Side-chain substitutions in a minibinder against a Nostoc xylanase

A phenylalanine on a helix of the endo-1,4-beta-xylanase from Nostoc sp. lay beneath the modelled binding site of an 83-residue minibinder, beside a target strand that paired with one of the binder's own. All structures and binding effects described here were computed, not observed in experiments.

Target sequence: MPVTKLYFRLPTSDFFNNLGVKPIISELDIIIDFPLPSTIQKLDQMVADNYKRYLDLCFAADVDTVITWGITDKYSWIFDPNYLPATFQANQSAQQFLRPLPYDRNLQPKLARNAIAQAFQRAT

Starting binder sequence: VSPVEALLALLGVDVADLEDISDDPRRRRYRRPDGSIVTLAMRRGILRSTLQPADPSANDVEVELPLDANGRPIRVILRLRPR

Structure prediction before any mutation:
């Protein structure tokens, strides 16, 4: 069975200053690592499913603040050479599968946008 | 889609459904069909919106979209706020 890997970014400074403060999630984005699905549509569904799973777990753990690492794939930090995973550096055509944020490069919503909105609605 | 529409959609808000009930020029207020209240304001490059559910026992949801010097969104901050 192929194993799908996820990347999160969590706040590093919160645990030093979190006396009396709940943990927060910062710099959240979702990357699906190799092996990649056959289509962008399947990739976007996997990203959305992982936003749902992760956020539902966080809200069940009483996290109340989530910070995404951008809103649109157009400006995602994942494309910075310092952050781009080595497996995607080695395979430029696979970079089209890096779609970690709620909106695509043309500012159109992806399934992840709905997953985020619905997770917050369930938590209210 | 505009930054405002993108931000409201993250709250589950469809702008086509909103009744404008604004009474303050510094912010926009809207009522949804289910009675929940949406506010929208911009201050110092931060686009902010709050969804107050009609159920008084439910948490509010707050979304902020900070923009950089070029008007680009750099992150989305979503919060659950108890009333």
């Amino acid at each position: 069975m192929p194993v799908t890997k996820l990347y999160f970014r969590l706040p590093t400074s919160d645990f030093f200053n979190n006396l009396g403060v709940k943990p927060i999630i910062s710099e959240l984005d979702i990357i699906i690592d190799f092996p990649l699905p056959s289509t962008i549509q399947k990739l976007d569904q996997m990203v959305a499913d992982n936003y749902k799973r992760y956020l539902d777990l966080c809200f069940a753990a009483d996290v109340d603040t989530v910070i995404t690492w951008g809103i649109t794939d157009k400006y995602s930090w994942i494309f910075d050479p310092n952050y781009l995973p080595a497996t995607f550096q080695a395979n430029q055509s696979a970079q089209q599968f890096l779609r970690p944020l709620p909106y695509d490069r043309n500012l159109q919503p992806k399934l992840a946008r709905n997953a985020i909105a619905q997770a917050f609605q369930r938590a209210t | 889609v505009s930054p405002v529409e993108a931000l409201l959609a993250l709250l589950g808000v469809d702008v086509a459904d909103l009744e404008d009930i604004s009474d303050d020029p510094r912010r926009r207020r809207y009522r949804r069909p289910d009675g929940s209240i949406v506010t929208l304001a911009m201050r110092r490059g931060i686009l902010r919106s709050t969804l107050q559910p009609a159920d008084p026992s439910a948490n509010d949801v707050e979304v902020e979209l900070p923009l950089d010097a070029n008007g680009r969104p750099i992150r989305v901050i979503l919060r659950l706020r108890p009333r």

Each variant carried one substitution and was compared with the working design, the best up to that point, which was initially the starting binder.

The first variant had asparagine in place of Leu80, a residue of the binder's pairing strand that rested against the target's Phe59, Phe120 and Ala123 and made a backbone hydrogen bond with its Asp64. The substitution was predicted to be deleterious. No reliable binding arrangement emerged, perhaps because a small polar amide suits an aromatic patch poorly.

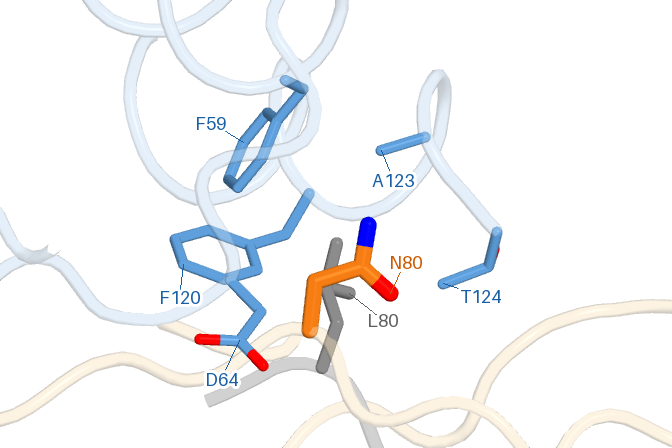
Asparagine (orange) in place of Leu80 (gray), with target residues in blue, including Phe59, Phe120 and Ala123. Throughout, dashed lines are the polar contacts of just the one model drawn; a bond that most other predictions lack is treated as absent in the text.

Glutamate was also tried in place of Leu80, against the same nonpolar patch. The prediction was deleterious here too. The binder's placement was again uncertain, but burying a carboxylate among phenylalanines would probably cost it favorable interactions with water.

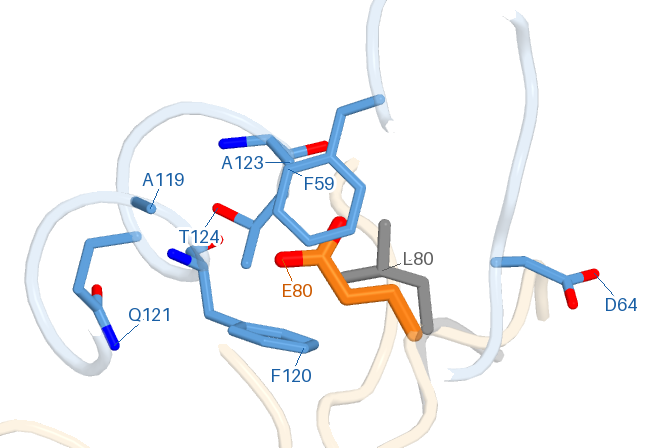
Glutamate in place of Leu80, overlaid on the earlier design's pose, with target Phe59, Phe120 and Ala123.

One position back, glutamate went in place of Arg79, which lay against the target's Thr65. This charge reversal was predicted to be deleterious. The model gave no trustworthy complex, so repulsion from the target's nearby Asp64 was only a possible explanation.

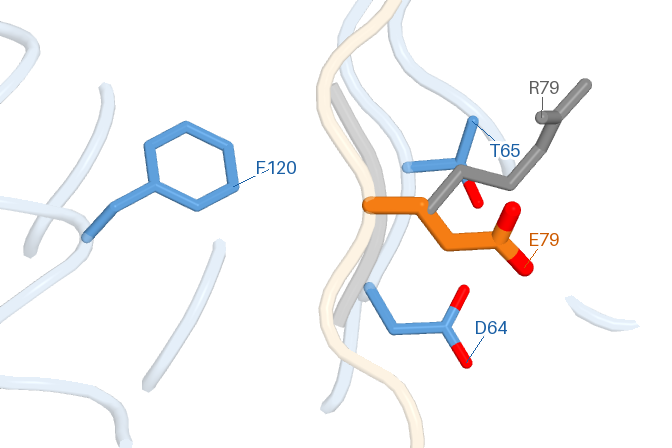
Glutamate in place of Arg79, with target Asp64, Thr65 and Phe120.

In the loop leading into that strand, leucine was put in place of Ile74, whose backbone was hydrogen-bonded to that of the target's Gly70. The change was predicted to be beneficial, and this variant became the working design. The hydrogen bond persisted, and the binder's Leu80 gained contact with target Asp64. These contacts did not really explain the gain, though moving the side-chain branch away from the backbone may have eased the loop's conformation.

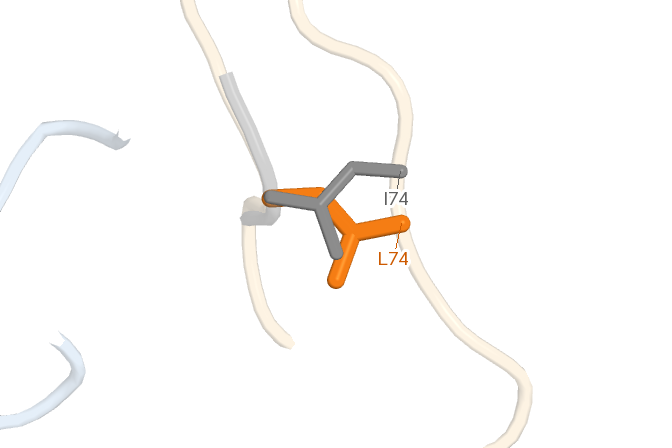
Leucine in place of Ile74, with no target residue near enough to be drawn.

Next came asparagine in place of Val76, a strand residue that formed backbone hydrogen bonding with the target's Thr68 and leaned on its Ile71. A deleterious effect was predicted. The complex could not be modelled with confidence; a polar group beside the hydrocarbon of Ile71 was a plausible cause.

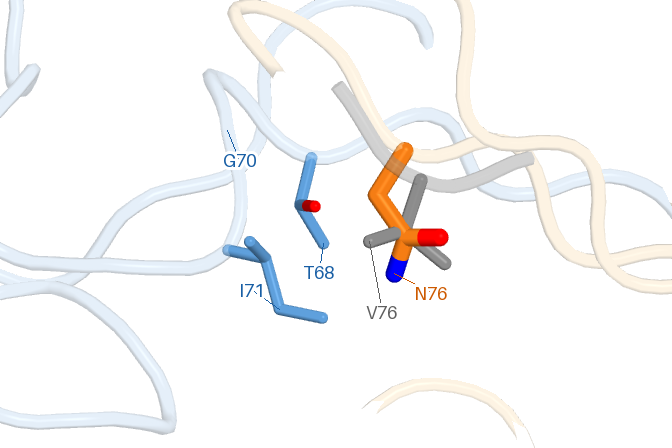
Asparagine in place of Val76, with target Thr68, Gly70 and Ile71.

In the binder's first helix, glycine was tried in place of Ala9, which sat against the target's Arg113. It was predicted to be strongly beneficial and joined Leu74 in the working design. Gly9 only grazed target Tyr103, Arg113 and Ala117, but contacts appeared elsewhere. The binder's Val1 formed a backbone hydrogen bond with target Leu107, its Ala6 reached that same leucine, and its Pro53 met target Thr124. Glycine usually destabilizes helices, but here removing a methyl group may have let the helix settle closer to the target.

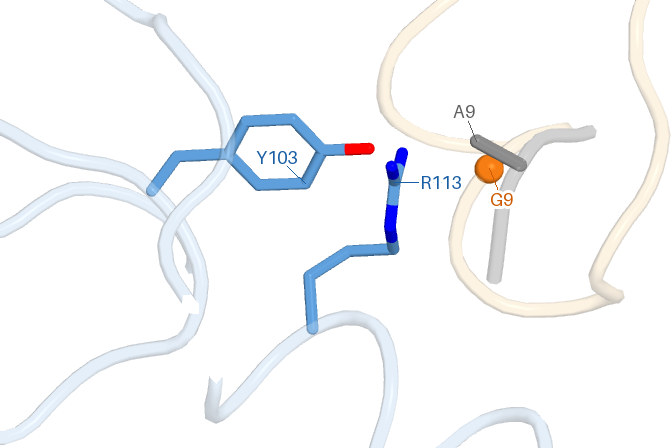
Glycine in place of Ala9, with target Tyr103 and Arg113.

Farther along the helix, isoleucine stood in place of Leu11, whose backbone accepted a hydrogen bond from the target's Gln121. The predicted effect was neutral, and leucine stayed. Ile11 merely brushed target Ala117 and Gln121, while the binder's Leu10 gained contact with target Tyr103, possibly offsetting the lost bond.

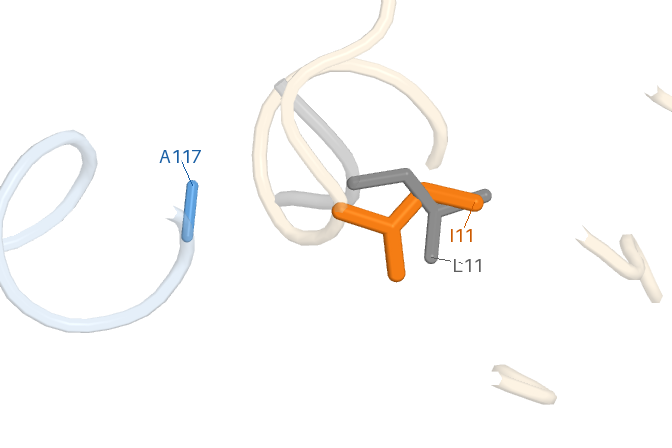
Isoleucine in place of Leu11, with target Ala117.

Another variant had lysine in place of Leu78, which paired through its backbone with the target's Val66 and lay on its Phe120. This was predicted to be strongly deleterious. Lys78 kept both contacts and added target Ile116, and the binder's Leu10 touched target Tyr103. Extra contact need not mean better chemistry: a charged amine confined among nonpolar side chains probably paid heavily for shedding water.

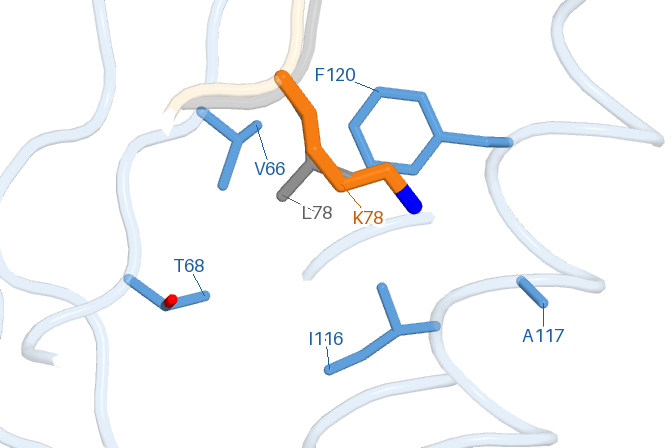
Lysine in place of Leu78, with target Val66, Ile116 and Phe120.

Threonine was then placed in the first helix in place of Leu7, which only skimmed the target's Ile71. The variant was predicted to be neutral and was not kept. Thr7 made no consistent target contact, suggesting a peripheral position. The binder's Leu10 gained target Arg113 as its Ala6 lost target Leu107.

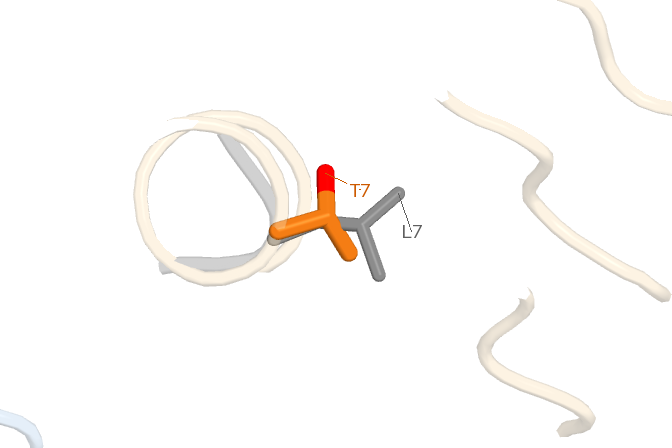
Threonine in place of Leu7, with no target residue near enough to be drawn.

Methionine in place of Leu78 offered another side chain to target Phe120, at the position paired with Val66. The prediction was neutral, so leucine remained. Met78 touched the same target residues as lysine had, including Ile116. Since both side chains are long and flexible, the contrast pointed to charge as lysine's likely problem.

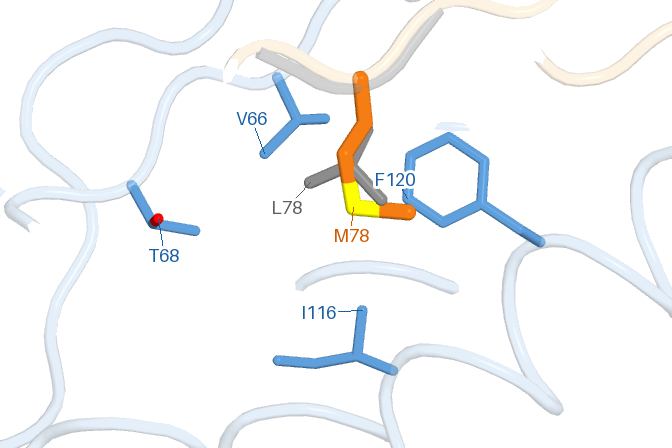
Methionine in place of Leu78, with target Val66, Ile116 and Phe120.

Alanine was tried in place of Val76, the neighbor of target Thr68 and Ile71. It was predicted to be neutral and was set aside. Ala76 kept the strand pairing and made additional hydrogen bonding to Thr68, but no longer packed against Ile71. The binder's Ala6, Leu10 and Pro73 also lost contact with target Leu107, Ile71 and Tyr75, respectively. This position apparently tolerated a smaller nonpolar group better than a polar one.

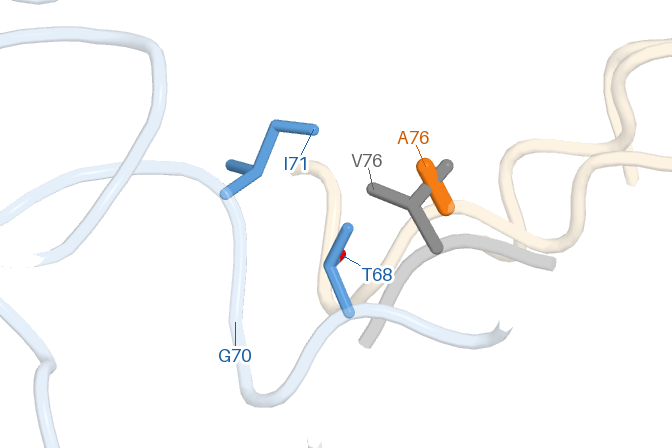
Alanine in place of Val76, with target Thr68, Gly70 and Ile71.

Beside it, tyrosine went in place of Ile77, which rested on the target's Ile67. A neutral result was predicted, leaving the working design unchanged. The ring preserved that contact, although the binder's Leu65 lost touch with target Ile71. This face of the strand seemed to have room for bulk without rewarding it.

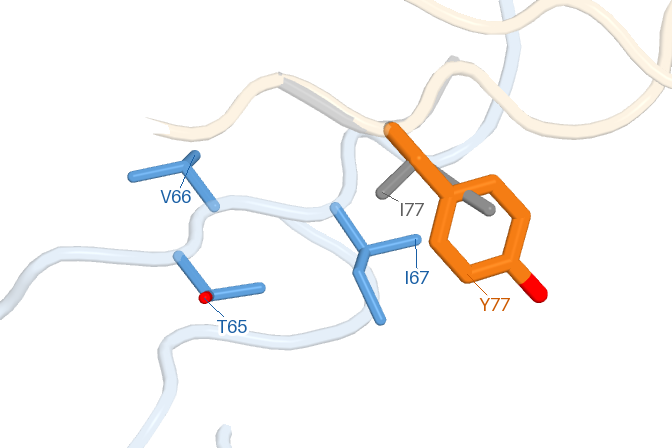
Tyrosine in place of Ile77, with target Thr65, Val66 and Ile67.

Glutamine in place of Glu5 removed a charge from a helix position that made only glancing contact with the target's Tyr103. This was predicted to be neutral and was not adopted. Gln5 was just as marginal, so the charge probably mattered little.

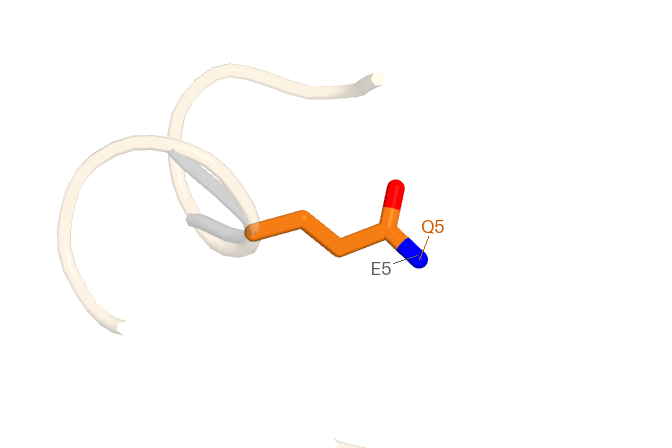
Glutamine in place of Glu5, with no target residue near enough to be drawn.

Lysine was put in place of Arg72, a loop residue lying against the target's Tyr75. The exchange was predicted to be neutral, and arginine was retained. Lys72 held the same contact, presumably because either long, positively charged side chain can lie along an aromatic ring.

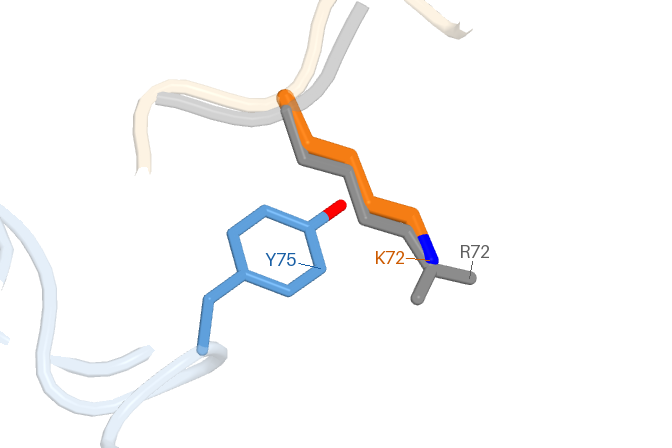
Lysine in place of Arg72, with target Tyr75.

Lysine was also tried in place of Leu80, which now touched target Thr124 as well as Phe59, Phe120, Ala123 and the backbone of Asp64. The prediction was deleterious. Lys80 kept the strand pairing and its contact with Phe59, hydrogen-bonded to that residue's backbone and formed a salt bridge with target Asp62, while the binder's Leu10 gained target Tyr103. However, Lys80 left Phe120, Ala123 and Thr124, and the polar bonds apparently could not repay that lost packing.

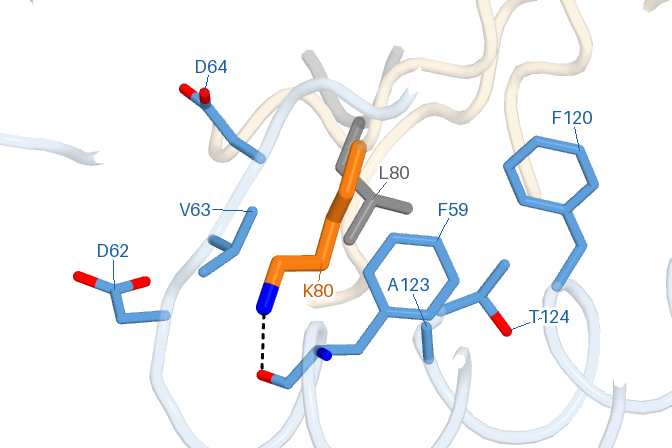
Lysine in place of Leu80, with target Phe59, Asp62, Asp64 and Phe120.

Glycine in place of Leu80 removed the side chain from that same patch. It was predicted to be strongly deleterious. Gly80 retained only the backbone bond to target Asp64, and the binder's Pro53 and Ala58 lost target Thr124, although its Leu10 gained target Tyr103. Together with the other substitutions here, this suggested that covering the patch with a nonpolar side chain mattered more than backbone pairing alone.

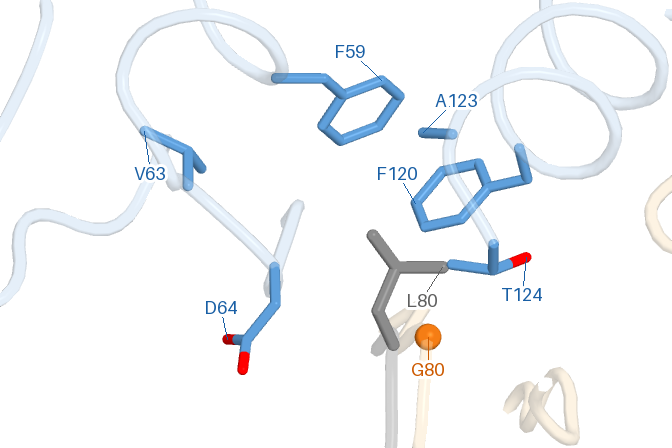
Glycine in place of Leu80, with target Phe59, Asp64, Phe120 and Ala123.

The best design overall carried leucine in place of Ile74 and glycine in place of Ala9. It was predicted to bind far better than the starting design, with a confidently modelled interface.

Final binder sequence: VSPVEALLGLLGVDVADLEDISDDPRRRRYRRPDGSIVTLAMRRGILRSTLQPADPSANDVEVELPLDANGRPLRVILRLRPR

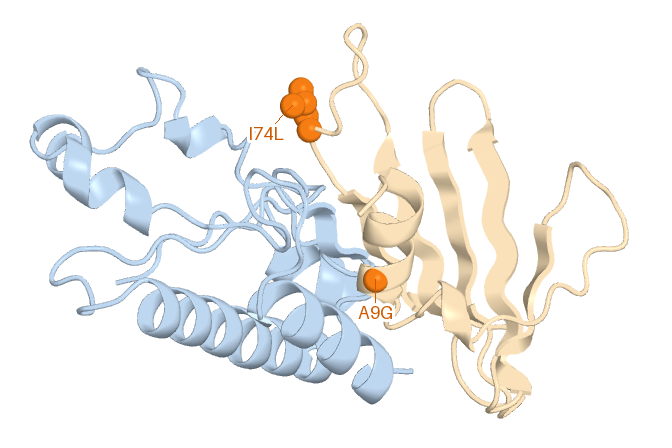
The final complex, with the target in pale blue, the binder in pale orange and the changed side chains as orange spheres.

For this target, the predictions favored a binder whose positions 74, 76, 78 and 80 paired through the backbone with target Gly70, Thr68, Val66 and Asp64. The side chains around target Phe120 appeared to carry much of the interface, with leucine preferred at binder position 80 and leucine or methionine at 78. Position 76 suited valine or alanine, position 74 favored leucine over isoleucine, and position 9 favored glycine where the helix approached target Tyr103 and Arg113. Binder positions 5, 7, 11, 72 and 77 tolerated the alternatives tried. The predictions argued against polar, charged or absent side chains at 80, lysine at 78, asparagine at 76 and glutamate in place of Arg79.